Student: The target is a DNA binding methylated-DNA--cysteine S-methyltransferase from Basidiomycota.

Target sequence: MAAQPFDAAQFHAHVYQIVRLIPSGHVTSYGHIARLAGSPSHSRMVGSALKYLQDDSVPWQRVIGASGAISERGDGGQGARRQADRLREEGVEVTEPQGAGVGVGGQFKVSLSTYGWFPESVQLEDE

Starting nanobody, numbered sequentially along the chain: EVQLVESGGGVVQPGGSLRLSCAASGFTLSDSPSYWYRQAAGIERELIARILEDGSTFYVDSVKGRFTISRDNSENTMYLQMNSLRAEDTGLYYCAKGPPPYSTGYSDIIWGQGTLVTVSS

Predicted starting complex, target first:
């Protein structure tokens, strides 16, 4: 039986569906979203899907690194701070970077034990 | 079976008070964080208060100073005391809880069915 080709458009649609399911005041990881979308090896593509997102209704701020760190974006910390601020508006405690700041070994951090959302499965609709 | 059952909703005038209850069965409330969420018509369900295992609390700015979350471990029940109620507090109030971590590492939110609070002028 021939393998089905990877459907990037359906993967992106599933990523957005999953991100909308994250309850306010909670966060999940890029890797967990990839797993819920049925493609656990594609966690970096979750980041790409969110980077090019044009729909303000998708709560992209609720997606962070598996260590609890808000991801770097190569912009001197501007994107990470914007994400931290949006999470704080939802009641998520975000720890400030240590030392020299974002991008120099310090990162905004969120407690996954307190704020994490990691369901085993979710219901998804195919496009 | 794990269940959360809210009660205490009703109709109240602006400036009034209500006390919501959330009774848990099938698990112990104090072994994971517990939450109150609110959903007004046409708005996504939003977190308004949280109480942690150690008893520490958090409130969103719109309810801070007016609402108090508490837990009675002997009754396995969580409460939300709502004072100085306003028309914008009208909505469906849900209690919620994450299950304790299992060896699988998964965690999800357990939701009650909600209790309606109407603040009418």

Tutor: All structures and outcomes here are computed, with no laboratory measurement behind them.

Student: With Arg50Gln, Phe58Asn and Tyr106Leu, does the nanobody still hold onto the target as well?

Tutor: No, it is predicted to hold on far less well. Originally, in CDR2, Arg50 hydrogen-bonds to the target's Gly91 backbone and rests against its Tyr115, while Phe58 lies on that same glycine. In CDR3, Tyr106 nestles among target His32, Arg35, Pro119 and Glu120, hydrogen-bonding to the arginine. The candidate has no reliable placement, and no single substitution can be blamed.

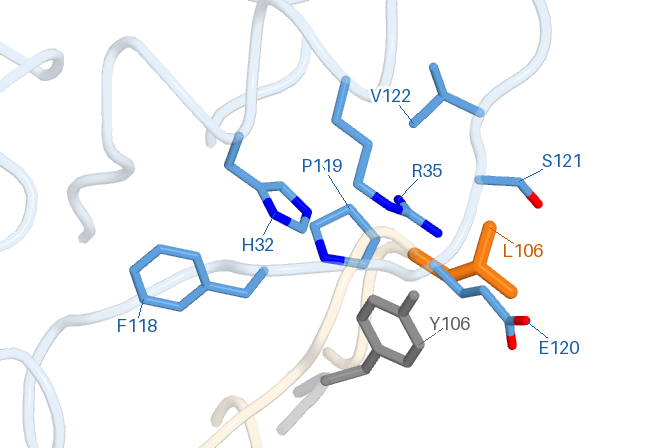
Tyr106Leu is overlaid on the earlier pose, old side chain gray and new orange, with target residues including His32, Arg35 and Pro119 in blue. The close-ups each come from a single predicted structure, whose polar contacts are dashed; only those that persist from model to model count as bonds in the text.

Student: How do Pro33Ala, Phe58Thr and Tyr106Thr affect the bound state?

Tutor: The modelled bound state is greatly destabilised, leaving its geometry uncertain. Pro33 in CDR1 only grazes target Thr114. Replacing two contacting aromatic rings with small threonines seems the likelier cause, though the effects aren't separated.

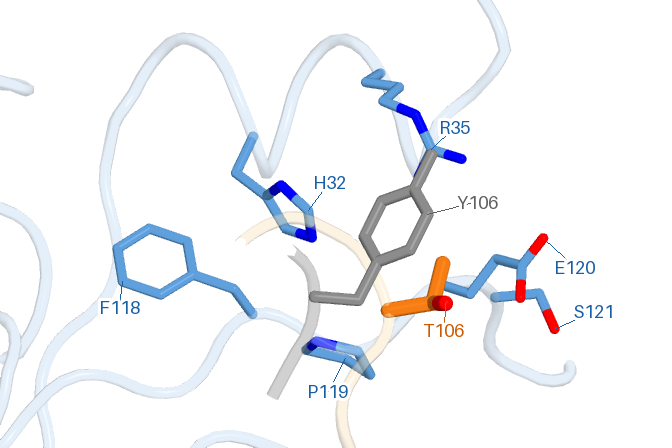
Tyr106Thr is overlaid on the earlier pose beside target His32, Arg35 and Pro119.

Student: Rank Gly98Glu against the working design: which binds more strongly?

Tutor: The working design, by a wide predicted margin. Gly98 in CDR3 has no consistent target contact, yet the candidate cannot be placed confidently. Perhaps a long, charged side chain doesn't fit here, or it distorts the loop.

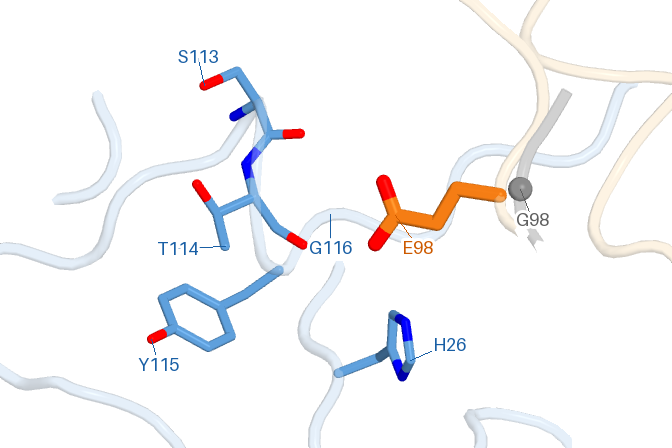
Gly98Glu is overlaid on the earlier pose near target His26 and Thr114.

Student: I'm deciding whether to order Phe58Met. Does it bind better or worse?

Tutor: Much worse; predicted binding drops, and no dependable complex emerges. The binder's flat Phe58 ring covers target Gly91, where the lack of a side chain exposes the backbone. Flexible methionine may match that surface poorly despite being hydrophobic.

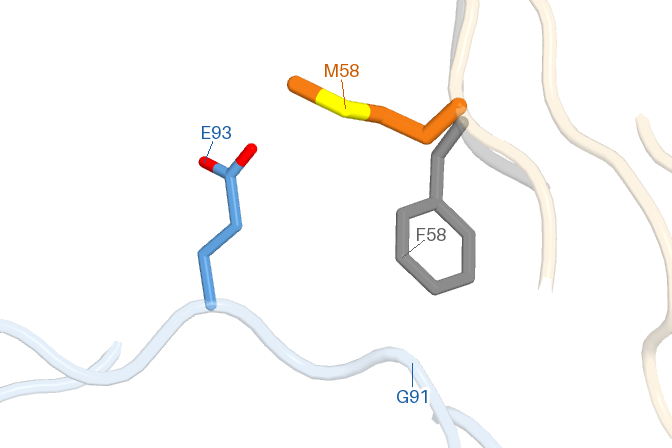
Phe58Met is overlaid on the earlier pose beside target Gly91 and Glu93.

Student: How does Pro100Lys compare with the working design in affinity?

Tutor: It is predicted to outperform it, so Lys100 is carried forward. Neither residue at this CDR3 position keeps in touch with the target, so contacts don't explain the gain. Removing proline's backbone constraint might let the loop settle more favorably.

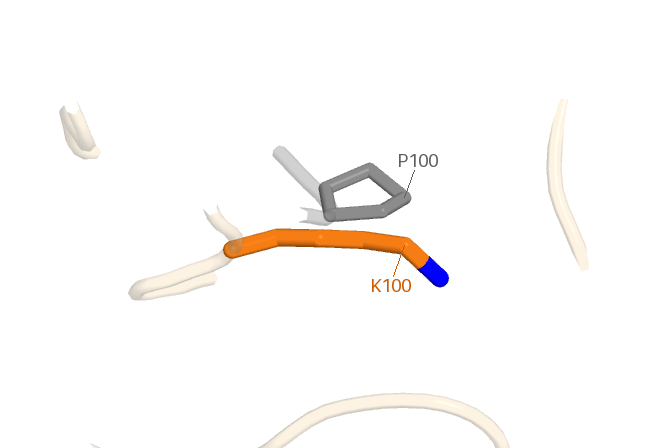
Pro100Lys is shown with no target residue near enough to draw.

Student: Does a candidate with Arg50Asn, Pro99Val and Ile109Leu hold on as well as before?

Tutor: No, its predicted hold is far weaker, with no clear placement. In the working design, Arg50 hydrogen-bonds to target Gly91 and Tyr115, Pro99 skims the surface around target Thr114, and Ile109 meets target Pro23 and His26. Asparagine may lack arginine's reach, but the other substitutions could contribute.

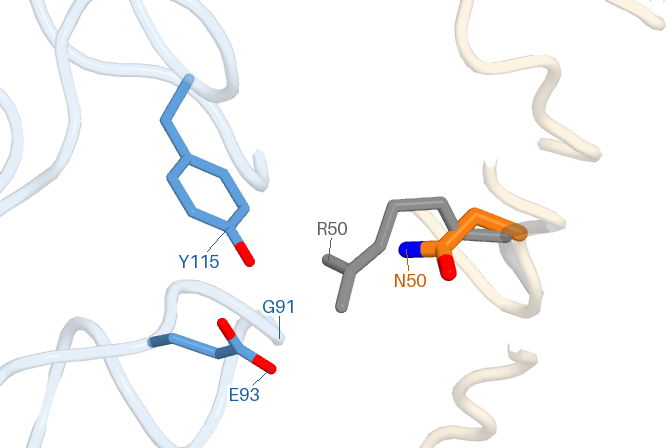
Arg50Asn is overlaid on the earlier pose near target Gly91, Glu93 and Tyr115.

Student: How would you characterise the impact of Tyr35Leu on the bound state?

Tutor: It is strongly destabilised in the prediction, and its arrangement is unresolved. Tyr35 in CDR1 both presses against target His26 and hydrogen-bonds to it. Leucine's side chain cannot make that bond, which suggests the histidine wants a polar partner.

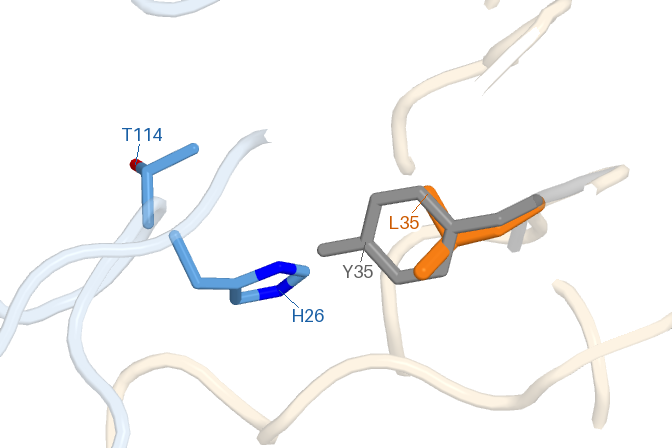
Tyr35Leu is overlaid on the earlier pose beside target His26 and Thr114.

Student: Which binds more strongly, the working design or a candidate with Arg50Phe, Ser107Gly and Asp108Asn?

Tutor: The working design is predicted to be far stronger; the candidate finds no trustworthy pose. Phenylalanine cannot supply the hydrogen bonds of binder Arg50. In CDR3, Ser107 pairs backbone to backbone with target Phe118, and Asp108 hydrogen-bonds to target Trp117. Glycine might loosen that stretch, though its share is unknown.

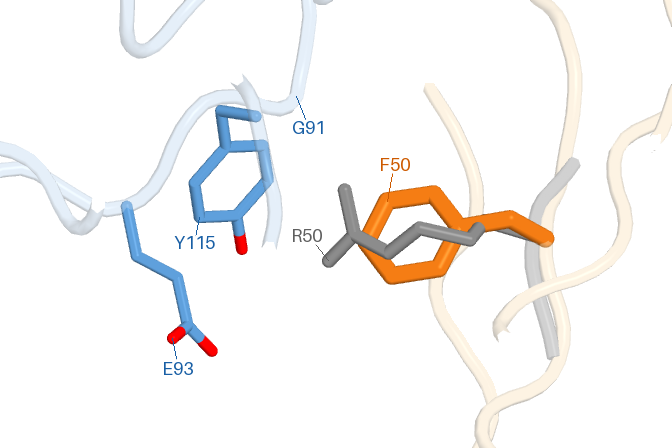
Arg50Phe is overlaid on the earlier pose near target Gly91 and Tyr115.

Student: If I order Tyr35Glu, Tyr102Glu and Ser107Leu together, should I expect better or worse binding?

Tutor: Better; predicted binding improves, and all three join the working design. Binder Glu35 preserves the hydrogen bond to target His26. Leu107 keeps the backbone bond to target Phe118 and adds hydrophobic packing against it. Binder Arg50 also gains a bond to the target's Gly25 backbone, while position 102 makes no lasting contact either way.

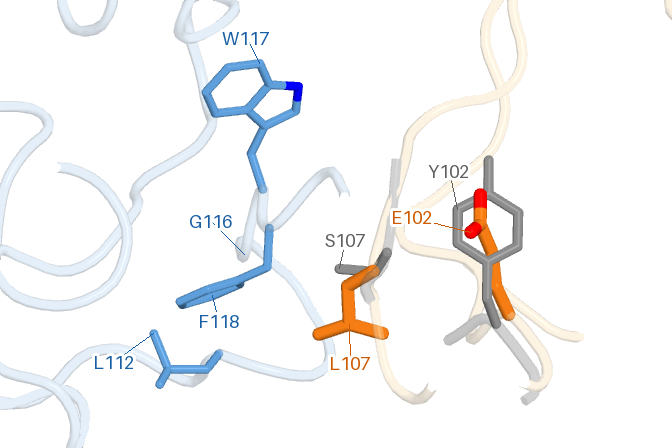
Ser107Leu and Tyr102Glu are shown with target Gly116, Trp117 and Phe118.

Student: How does the affinity compare with Glu35Tyr, Thr57Ile and Gly98Ala?

Tutor: It is predicted to fall short of the working design. The restored Tyr35 bonds to and leans on target His26, Ala98 loses glycine's faint touch there, and binder position 57 has no regular contact before or after. Binder Arg50 loses its bond to target Gly25, and Tyr106 its packing on target Pro119. This hints that glutamate suits position 35 better, without isolating it.

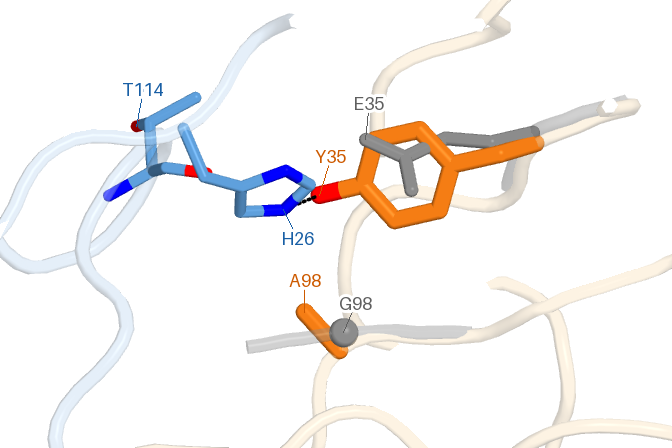
Glu35Tyr and Gly98Ala are shown with target His26 and Thr114.

Student: Does the Glu35Asp candidate still hold onto the target as well?

Tutor: No, it is expected to hold on far less well. Aspartate keeps the charge but is one carbon shorter, and the bond to target His26 disappears. The nanobody shifts, and its Tyr106 loses contact with target Arg35 and Pro119. Reach apparently matters: glutamate and tyrosine both span the gap.

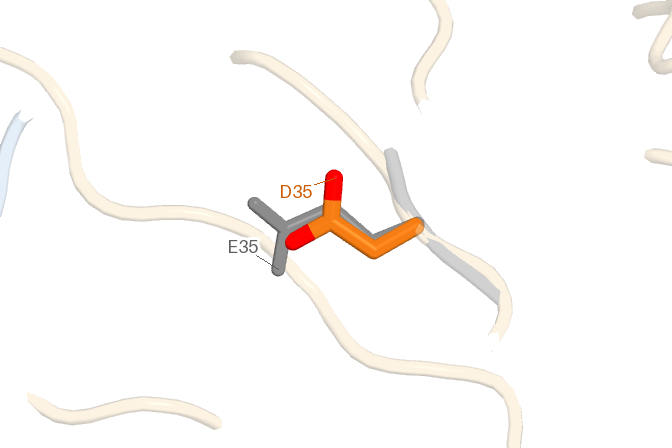
Glu35Asp is shown with the old binder overlaid on the new pose and no target residue drawn.

Student: What do Leu52Gly, Tyr106Trp and Ile109Leu do to the bound state?

Tutor: They sharply destabilise the modelled complex, so the new contacts can't be read. Beforehand, binder Leu52 brushes target Thr114 and Tyr115, and Ile109 rests on target His26. Tryptophan may be too bulky for the tyrosine's site, but a more flexible CDR2 or leucine's different branching could also matter.

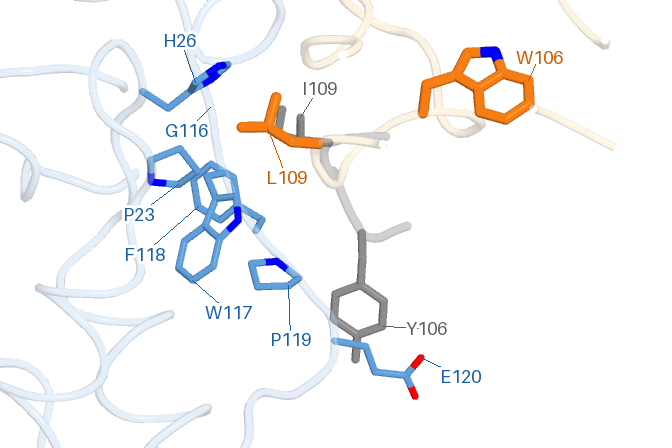
Tyr106Trp and Ile109Leu are overlaid on the earlier pose near target His26, Phe118 and Pro119.

Student: Rank Phe58His, Pro99Gln and Tyr106Asn, taken together, against the working design.

Tutor: The working design is predicted to bind more strongly. Binder His58 keeps target Gly91 but lets go of Glu90. Gln99 gives up proline's contact with target Thr114, which binder Pro33 picks up. Asn106 retains only target Glu120 from the tyrosine's broad patch, so reduced packing plausibly explains the decline.

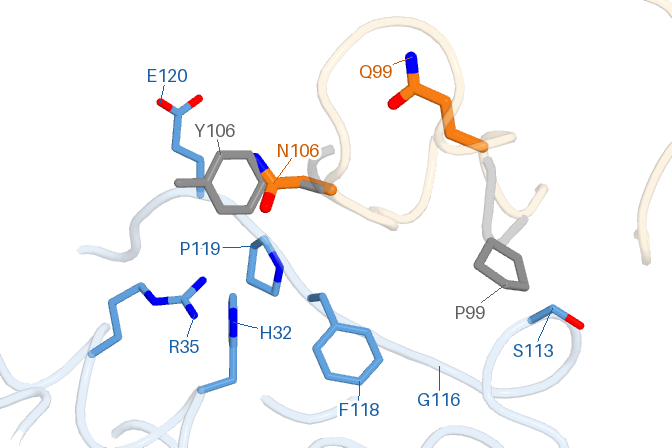
Tyr106Asn and Pro99Gln are shown with target His32, Arg35, Ser113 and Glu120.

Student: I'm considering Gly98Ala, Pro99Tyr and Tyr106Phe. Is binding better or worse?

Tutor: Better, by prediction, and all three are carried forward. Phe106 gives up the hydrogen bond to target Arg35 but keeps tyrosine's packing and adds target Phe118, so the hydroxyl looks dispensable. Binder Ala98 and Tyr99 make no persistent contact, whereas Pro33 replaces Pro99 against target Thr114 and Leu107 reaches target Gly116. The credit belongs to the combination.

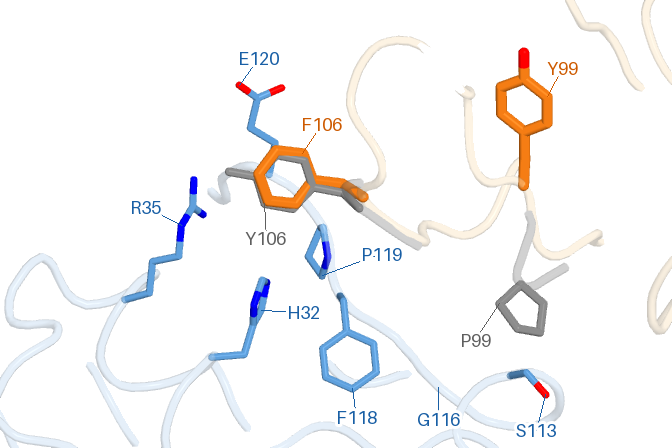
Tyr106Phe and Pro99Tyr are shown with target His32, Arg35, Phe118 and Pro119.

Student: How does Phe58Leu compare in affinity?

Tutor: Its predicted affinity falls short of the working design's. Leu58 touches target Tyr115 instead of Glu90 and Gly91, and binder Leu47 gains contact with target Gly25. As with methionine, a hydrophobic side chain seems an incomplete replacement for a flat ring.

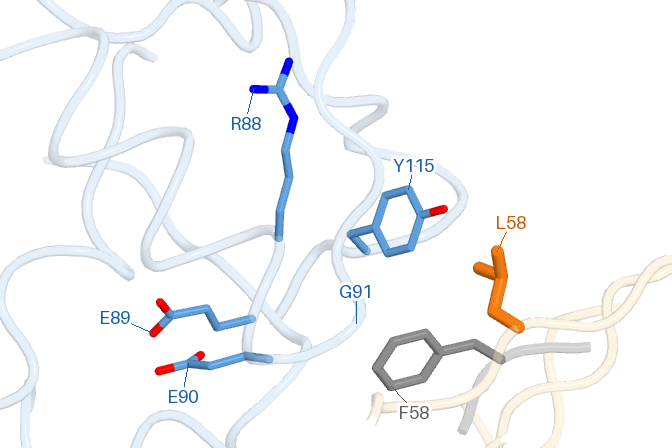
Phe58Leu is shown with target Glu90, Gly91 and Tyr115.

Student: With Pro33Leu, Phe106Leu and Ile109Phe, does it hold on as well?

Tutor: No, the computed hold is weaker. Binder Leu33 adds target His26 and Phe109 adds target Trp117, but Leu106 keeps only target Phe118. Also gone are binder Glu44's salt bridge to target Arg62, Leu107's packing on target Phe118 and Asp108's bond to target Trp117. The new contacts apparently don't compensate.

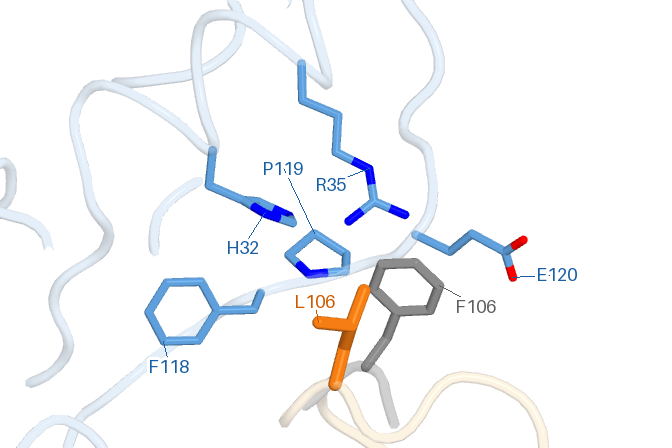
Phe106Leu is shown with target His32, Arg35 and Phe118.

Student: How would you characterise the bound state with Phe106Val, Leu107Asp and Ile109Met?

Tutor: It is predicted to be severely destabilised, with no credible pose. Valine removes the broadly contacting ring, aspartate puts charge where leucine meets target Gly116 and Phe118, and methionine changes the shape facing target His26. Any of these could hurt.

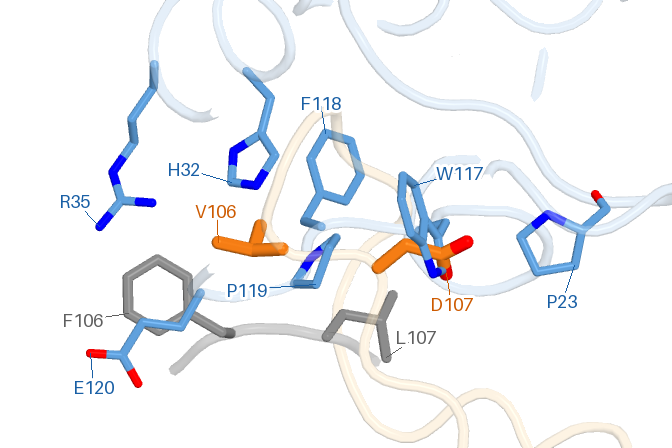
Phe106Val and Leu107Asp are overlaid on the earlier pose near target Trp117, Phe118 and Pro119.

Student: Which is stronger, the working design or a candidate with Phe58Asn, Phe106Val and Asp108Asn?

Tutor: The working design has the stronger predicted binding. Binder Asn58 retains only target Gly91, and Val106 only target Phe118, against which binder Leu107 no longer packs. Asn108 stays against target Pro119 but loses the bond to target Trp117. Binder Leu47 and Thr104 gain contacts, seemingly too little to offset this.

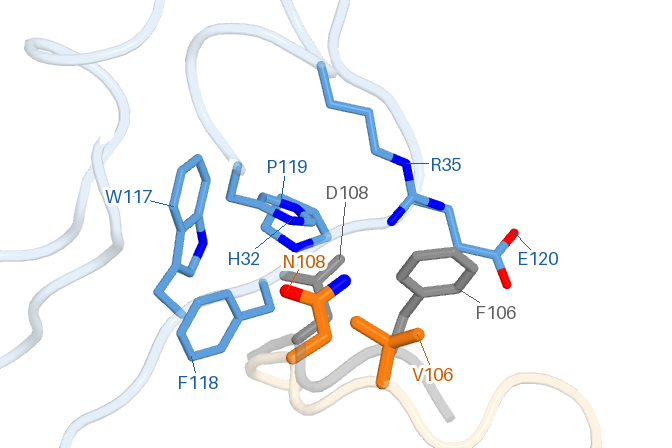
Phe106Val and Asp108Asn are shown with target Trp117, Phe118 and Pro119.

Student: Which design comes out best overall?

Tutor: The one carrying Tyr35Glu, Gly98Ala, Pro99Tyr, Pro100Lys, Tyr102Glu, Tyr106Phe and Ser107Leu. It is predicted to bind far better than the start, with a confidently modelled interface.

Its sequence: EVQLVESGGGVVQPGGSLRLSCAASGFTLSDSPSEWYRQAAGIERELIARILEDGSTFYVDSVKGRFTISRDNSENTMYLQMNSLRAEDTGLYYCAKAYKPESTGFLDIIWGQGTLVTVSS

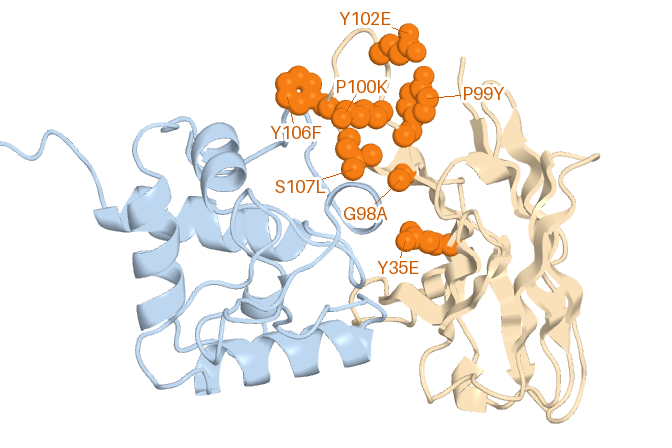
The whole complex shows the target in pale blue and the binder in pale orange, with side chains that differ from the start as orange spheres.

Student: What does this target want from a binder?

Tutor: The predictions favor a CDR3 lying along target residues 116 to 120. That means phenylalanine at binder position 106, also reaching target His32 and Arg35, hydrophobic leucine at 107, and aspartate at 108 bonding to target Trp117. Around target His26, they favor a long hydrogen-bonding side chain at binder position 35, such as glutamate, alongside Ile109. At target Gly91, they favor the binder's far-reaching Arg50 and flat Phe58. Framework residues Tyr37, Leu47 and Trp111 hold the target's Pro23 and Ser24, and Glu44 pairs with target Arg62, though none of these is varied.

Single substitutions argue against leucine or aspartate at binder position 35, methionine or leucine at 58, and glutamate at 98, and they favor lysine over proline at 100. Less directly, the combinations advise against replacing Arg50, Asp108 or Ile109, placing glycine or aspartate at 107, or trading the ring at 106 for tryptophan or a smaller, nonaromatic side chain.